Mutating a minibinder against an actinomycete cinnamoyl ester hydrolase

Target, cinnamoyl ester hydrolase from Actinomycetes: MTTTCPSGQHAHHDVYAAQCPCRALLDLLANKWSALAIGALEDGPQRFGELQRKLQGVSPKVLTQTLRRLEDFGILDRTVYPAVPLHVEYSLTPLGQSAAIPLNALRAWVEDNIDNALTPEPAVR

Starting minibinder, 77 residues: PESLREQLMKKYQRAQRILARMEEEGASEKELKPVKDYLWVLEIALGDDEPIDEEIVEMIREEMESPMMQEVLRKYA

Here is the predicted structure of the unmutated complex.
Amino acid sequence: MTTTCPSGQHAHHDVYAAQCPCRALLDLLANKWSALAIGALEDGPQRFGELQRKLQGVSPKVLTQTLRRLEDFGILDRTVYPAVPLHVEYSLTPLGQSAAIPLNALRAWVEDNIDNALTPEPAVR
Amino acid sequence: PESLREQLMKKYQRAQRILARMEEEGASEKELKPVKDYLWVLEIALGDDEPIDEEIVEMIREEMESPMMQEVLRKYA
Repeated sequence: MTTTCPSGQHAHHDVYAAQCPCRALLDLLANKWSALAIGALEDGPQRFGELQRKLQGVSPKVLTQTLRRLEDFGILDRTVYPAVPLHVEYSLTPLGQSAAIPLNALRAWVEDNIDNALTPEPAVR
Repeated sequence: PESLREQLMKKYQRAQRILARMEEEGASEKELKPVKDYLWVLEIALGDDEPIDEEIVEMIREEMESPMMQEVLRKYA
């Protein structure tokens, strides 16, 4: 099954079309660890251990998979410095920096509204 | 005794040599992928000074043991 837009006549993709390839990108960015990794990289390159410490609760396996998928979508770059010991850094691409903007808005909304979301509807008095 | 980091560095260097040979011989992207994936996980383990997590070691083993990697090794190693 192809993941192209249904008509091919649109000027842009339609996220509500089930087969639009933008669904895969939305799925990636809607993932908690992807969103947090992008935020952690916003201010500059990080090493794997630094990311793992900042992303409290992430397993090394999940972080590895997250970074690999972000790289596959062109959201981050991986830079390997040939040295002894080996040195590897992860950084956002320009596309990744642009993706951080809406994700930061989502993070801020979550932080501002968590108390509202956890407050049960009042019982009848 | 040779440390885990030293052992993994040797595997890394060997995989780099295999990749270089494959590229020189015109290997397809499908054949290159398992070697590139293996190098990717090794670079996670070797790319900073942190102790290497057992979960990462298992991922390295899984990449090496995959059927596609074993086929590539039979042909190019």

The site on the target combined a helical face (P60, K61, T64, L67, R68, E71) with neighboring strands and a loop (R78, V80, L86, V88, Y90), as well as R47, F48 and R53. It offered hydrophobic patches among many basic side chains. The starting binder laid helix 2 across the helical face and strands, ran an acidic loop past target R47 and R53, and rested helix 3 against target P60 and K61. All structures and binding changes here were computed, not measured.

1. D53Q was predicted to be helpful compared with the starting design. The aspartate had rested against target P60, while the longer, neutral glutamine reached target Q52 with a hydrogen bond, a plausible source of the gain. Binder E62 also picked up a salt bridge to target K61. This design became the reference, the running best on which further mutations were made.

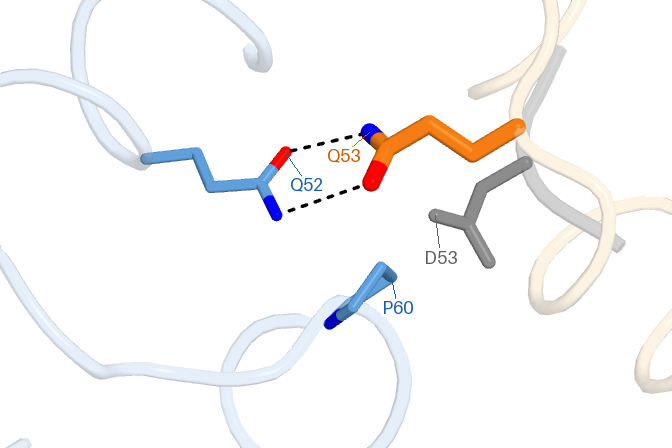
D53Q beside target Q52 and P60, with the old side chain in gray, the new one in orange and target residues in blue. In every panel, a dashed line is a polar contact in that particular model; a bond that most other predictions lack is treated as absent in the text.

2. W40F/G47D was computed to be favorable. Phenylalanine kept most of the tryptophan's packing, including target L67, R68, R78 and Y90, but gave up T64 and the hydrogen bond to E71. Where glycine had offered only a backbone hydrogen bond to target V88, D47 bonded to that backbone and paired with target R47. The new charge pair may have helped, though neither mutation was tested alone. Both went into the reference.

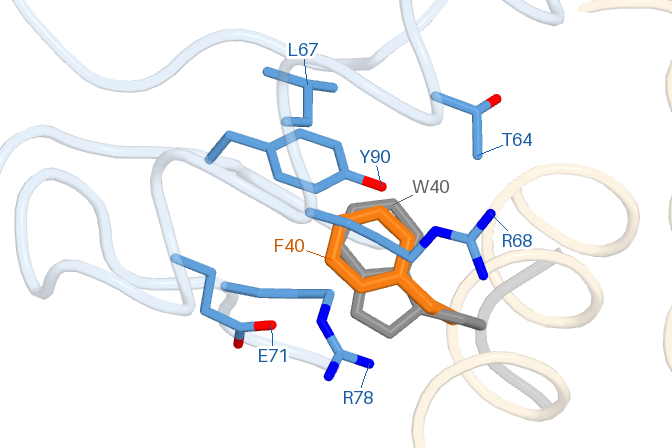
W40F among target T64, L67, R68, E71, R78 and Y90.

3. With E50D/E55R, predicted binding was weaker, and the reference stood. The shorter acid at binder position 50 still paired with target R53. R55, however, put a positive charge beside target K61, which lost its salt bridge to binder E62. Repulsion seems the likelier culprit, although E50D may have contributed.

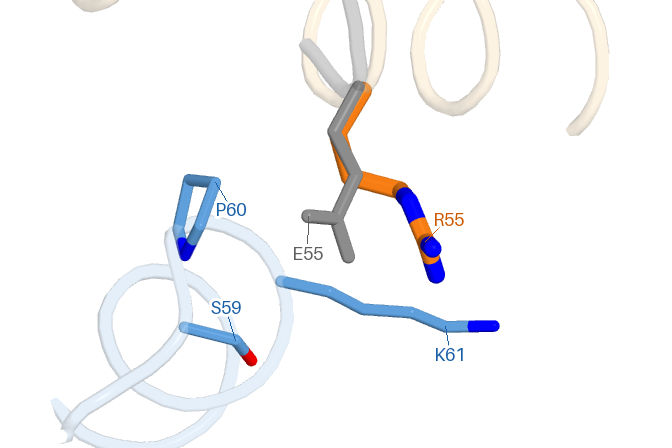
E55R next to target S59, P60 and K61.

4. L46I/D48W was predicted to be very harmful and was dropped. Isoleucine still touched target L86, as leucine had. Binder D48 had lain against target P85 and made a backbone hydrogen bond with L86, whereas the tryptophan sat against target F48 instead. Neighboring binder D49 lost its hold on target R47 and G49, suggesting that the bulky ring displaced the loop.

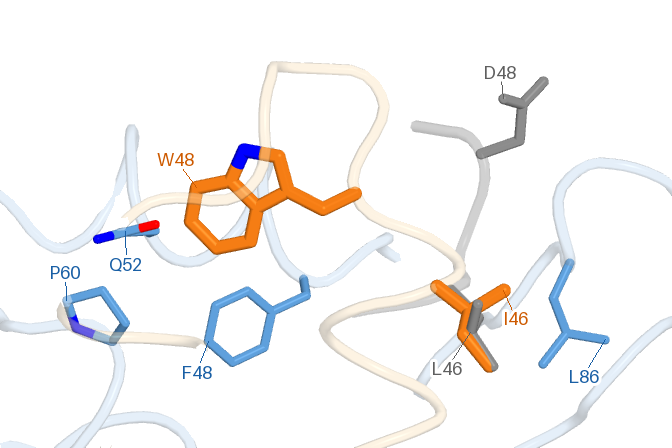
D48W and L46I with target F48, Q52, P60 and L86, the old binder superimposed on the new pose.

5. F40S/L46R/D48N was computed to be strongly unfavorable and was discarded. The complex could not be modelled reliably, so there were no new contacts to interpret. Removing the ring that covered target L67 and Y90, and putting a charge where leucine had met target L86, could each have been costly.

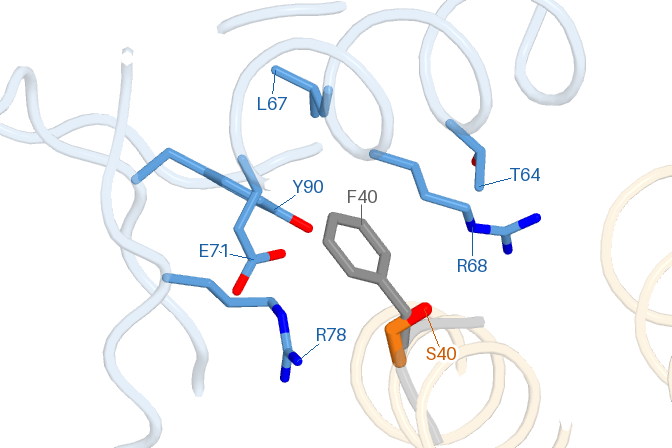
F40S with target T64, L67, R68, E71, R78 and Y90.

6. E43G was predicted to be harmless, but brought no gain and was not kept. The glutamate had formed a salt bridge with target R78 and lain against V80 and L86, while glycine only grazed target L86 and V88. Apparently that salt bridge was worth little overall, as can happen when pairing charges barely repays the cost of shedding their water.

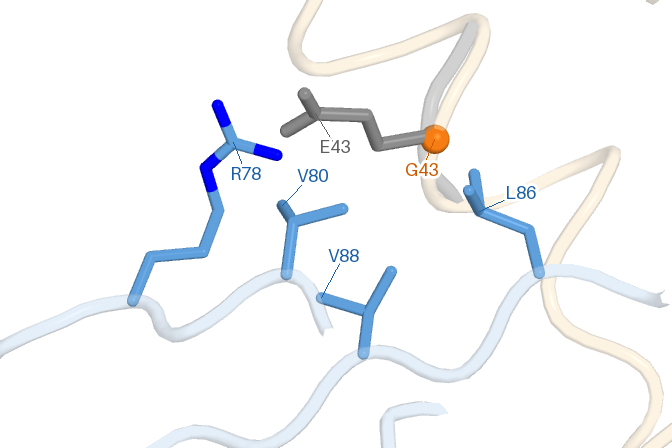
E43G facing target R78, V80, L86 and V88.

7. Predicted binding was weaker for E55N, so the glutamate stayed. Asparagine remained against target P60 but no longer touched K61, and binder D49 lost its hydrogen bond to the backbone of target G49. This single mutation suggests that a negative charge near the lysine was useful even without a direct salt bridge.

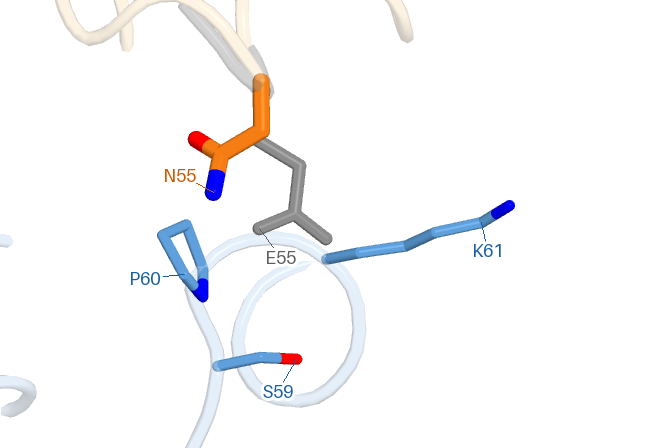
E55N alongside target S59, P60 and K61.

8. V41H/M59H was predicted to be severely damaging and was rejected. H41 settled against target T64, which valine had only brushed, but H59 lost the methionine's packing with target K61 and T64. Binder D37 also lost its packing and backbone hydrogen bond with target R68. Rigid, polar rings probably fitted poorly against this helix, though the blame cannot be divided between them.

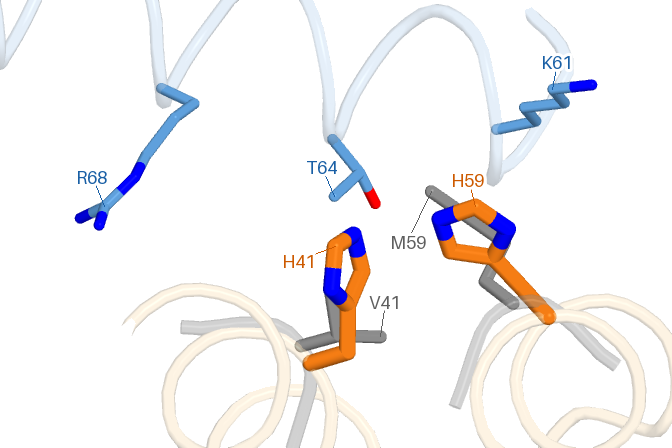
M59H and V41H opposite target K61, T64 and R68.

9. Y12V/Q53V gave much weaker predicted binding, leaving the reference unchanged. Binder Y12 had reached target L86, and Q53 had engaged target Q52 and P60. Neither valine kept a lasting contact, presumably because both were too short. Binder D47 lost its hydrogen bond to target V88 as well.

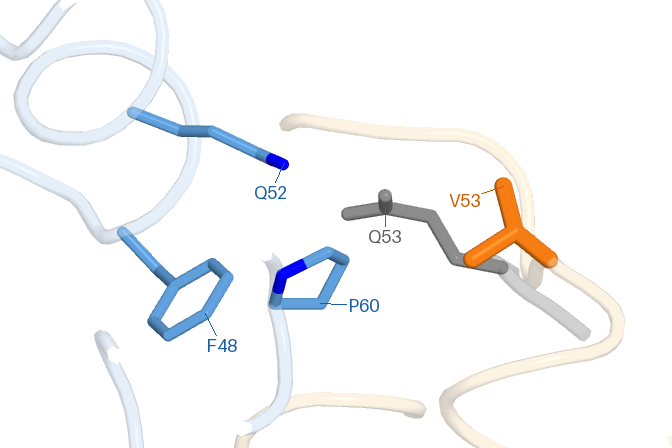
Q53V near target F48, Q52 and P60.

10. F40L/E43S was computed to be highly unfavorable and was not adopted. Leucine held on to target R78 but left L67, R68, E71 and Y90, while serine replaced the salt bridge to R78 with a hydrogen bond. Since binder position 43 had tolerated glycine, losing the broad aromatic face at 40 is the more probable cause.

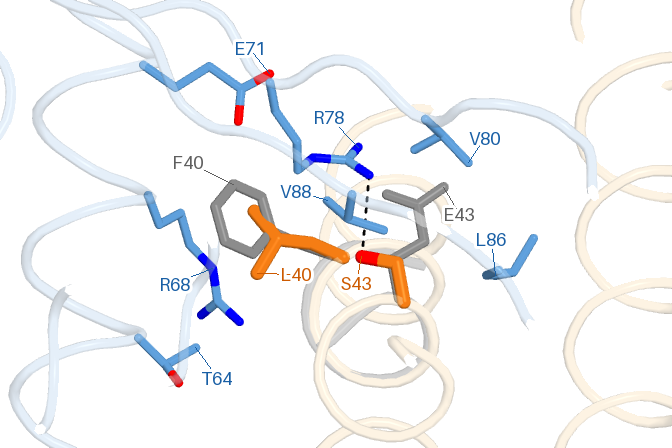
F40L and E43S with target T64, R68, E71, R78, V80, L86 and V88.

11. E55D was predicted to be tolerated, with no advantage, and the reference kept E55. Like asparagine in design 7, aspartate touched target P60 but not K61. The two are nearly the same size, so their different outcomes point to charge: an acid can attract a nearby lysine without touching it.

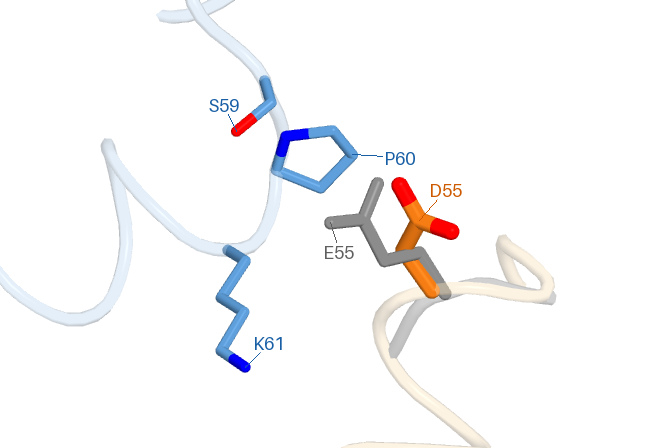
E55D beside target S59, P60 and K61.

12. E43W was predicted to be harmful and was set aside. Tryptophan exchanged the salt bridge for packing against target R78, V80 and V88, while binder F40 lost contact with R78. A position that could do without a side chain evidently could not take just any, perhaps because the indole competed with F40 for the same surface.

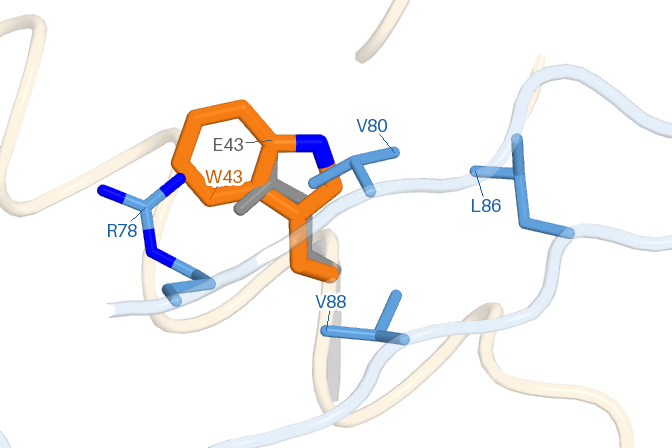
E43W against target R78, V80, L86 and V88.

13. I44Q/E50F/Q53M was computed to be unfavorable and went no further. Q44 kept target F48 but lost T64. F50 lay against target F48, G49 and Q52 at the expense of the R53 salt bridge, and M53 kept target P60 without the hydrogen bond to Q52. The added hydrophobic contact seemingly did not make up for these losses.

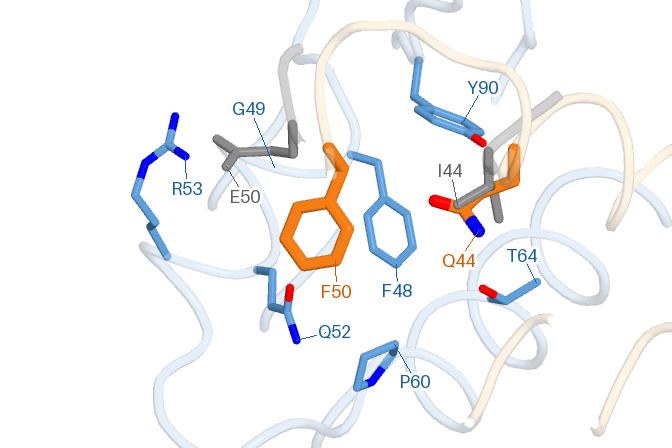
I44Q and E50F among target F48, G49, Q52, R53, P60, T64 and Y90.

14. D49E left predicted binding about the same and was not carried forward. The longer acid gained a salt bridge with target R47 but gave up the aspartate's hydrogen bond to the backbone of target G49. Binder D47 also lost its bond to target V88, so gains and losses may have cancelled.

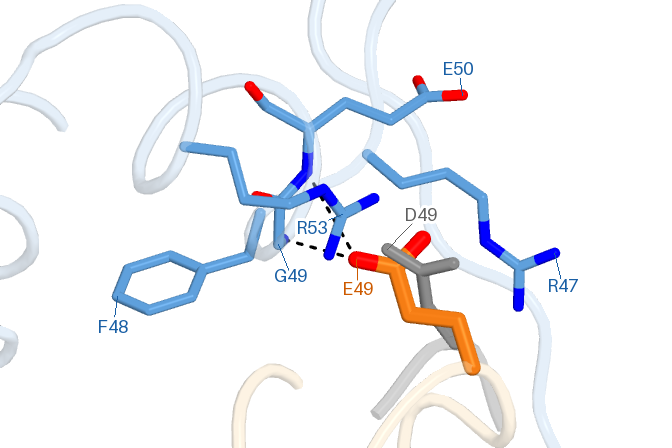
D49E with target R47, F48, G49, E50 and R53.

15. E43D was computed to be neutral, and E43 remained. Aspartate preserved the salt bridge to target R78 and touched V88 in place of V80 and L86. This fitted the picture of a position that accepted smaller residues, charged or not.

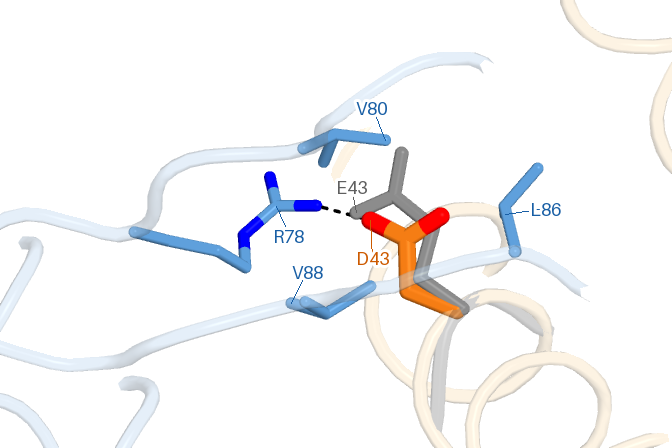
E43D near target R78, V80, L86 and V88.

16. D37R/I44V/D48G was predicted to be advantageous and became the reference. R37 kept a backbone hydrogen bond to target R68 but replaced a salt bridge with a like-charge approach. V44 kept target F48 and released T64, which binder F40 now touched. G48 retained the backbone bond to target L86 while losing P85. These contacts do not explain the gain; glycine may have eased the loop's geometry, but no mutation was isolated.

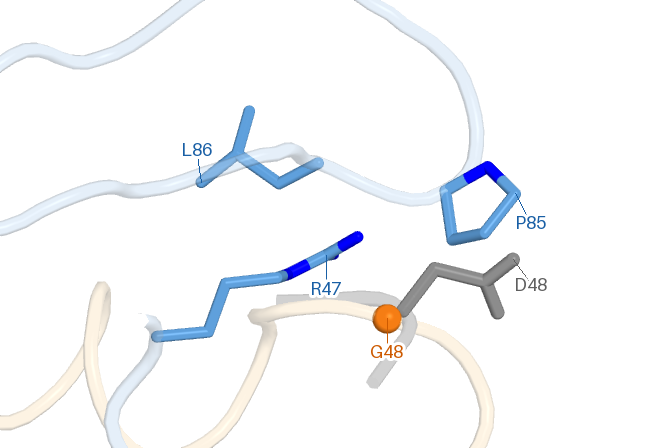
D48G beside target R47, P85 and L86.

17. For L46R/G48V/E55Q, predicted binding was far weaker, and the reference held. R46 still met target L86, and Q55 kept the glutamate's contacts without its charge. V48 lost the backbone bond to target L86 and only skimmed F48, while binder Y12 also left L86. Disruption around that leucine and the missing acid near target K61 could both have mattered.

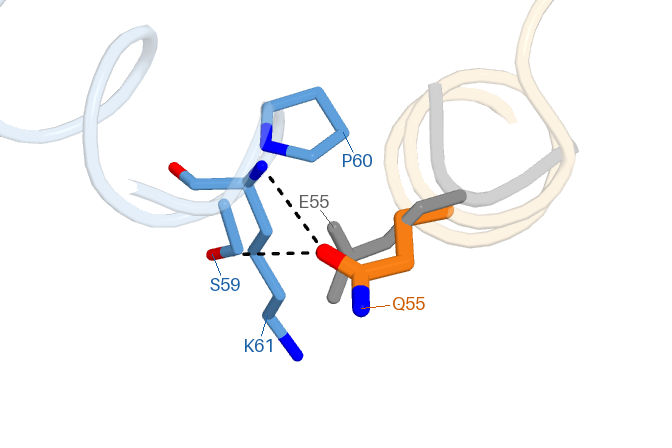
E55Q next to target S59, P60 and K61.

The best overall was design 16, which carried D37R/W40F/I44V/G47D/D48G/D53Q. Its interface was modelled with confidence, and its predicted binding was much stronger than that of the start.

Final sequence: PESLREQLMKKYQRAQRILARMEEEGASEKELKPVKRYLFVLEVALDGDEPIQEEIVEMIREEMESPMMQEVLRKYA

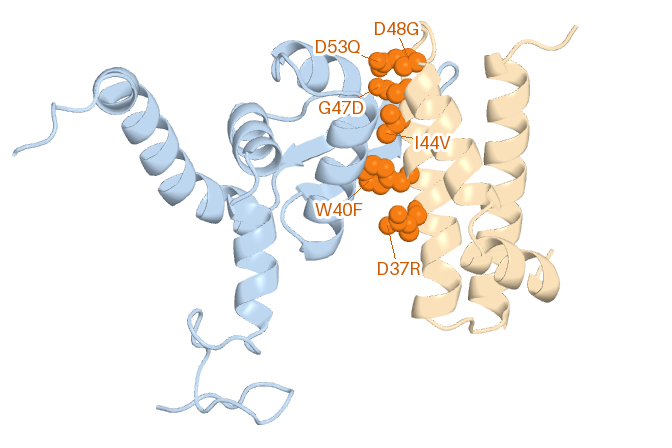
The whole final complex, with the target in pale blue, the binder in pale orange and side chains that differ from the start as orange spheres.

For this target, the predictions favor an aromatic residue at binder position 40, spread over target L67, R68, E71 and R78. They also favor hydrophobic support around it: binder Y12 and L46 on target L86, valine or isoleucine at 44 on target F48, and binder M59 on target K61 and T64. These preferences are inferred from combined mutations. In the binder's loop and helix 3, they favor acids at 47, 50 and 55, facing target R47, R53 and K61 respectively, and glutamine at 53 to reach target Q52. Single mutations support the choices at 53 and 55.

Binder position 48 fared best as glycine or aspartate, with its backbone bonded to target L86, although the losing variants there all altered 46 too. Position 43 accepted glycine or either acid. The predictions argue against tryptophan at 43, a neutral or positive residue at 55 and, less certainly, bulky or branched residues at 48, a non-aromatic residue at 40, and hydrophobic replacements for the loop's polar contacts.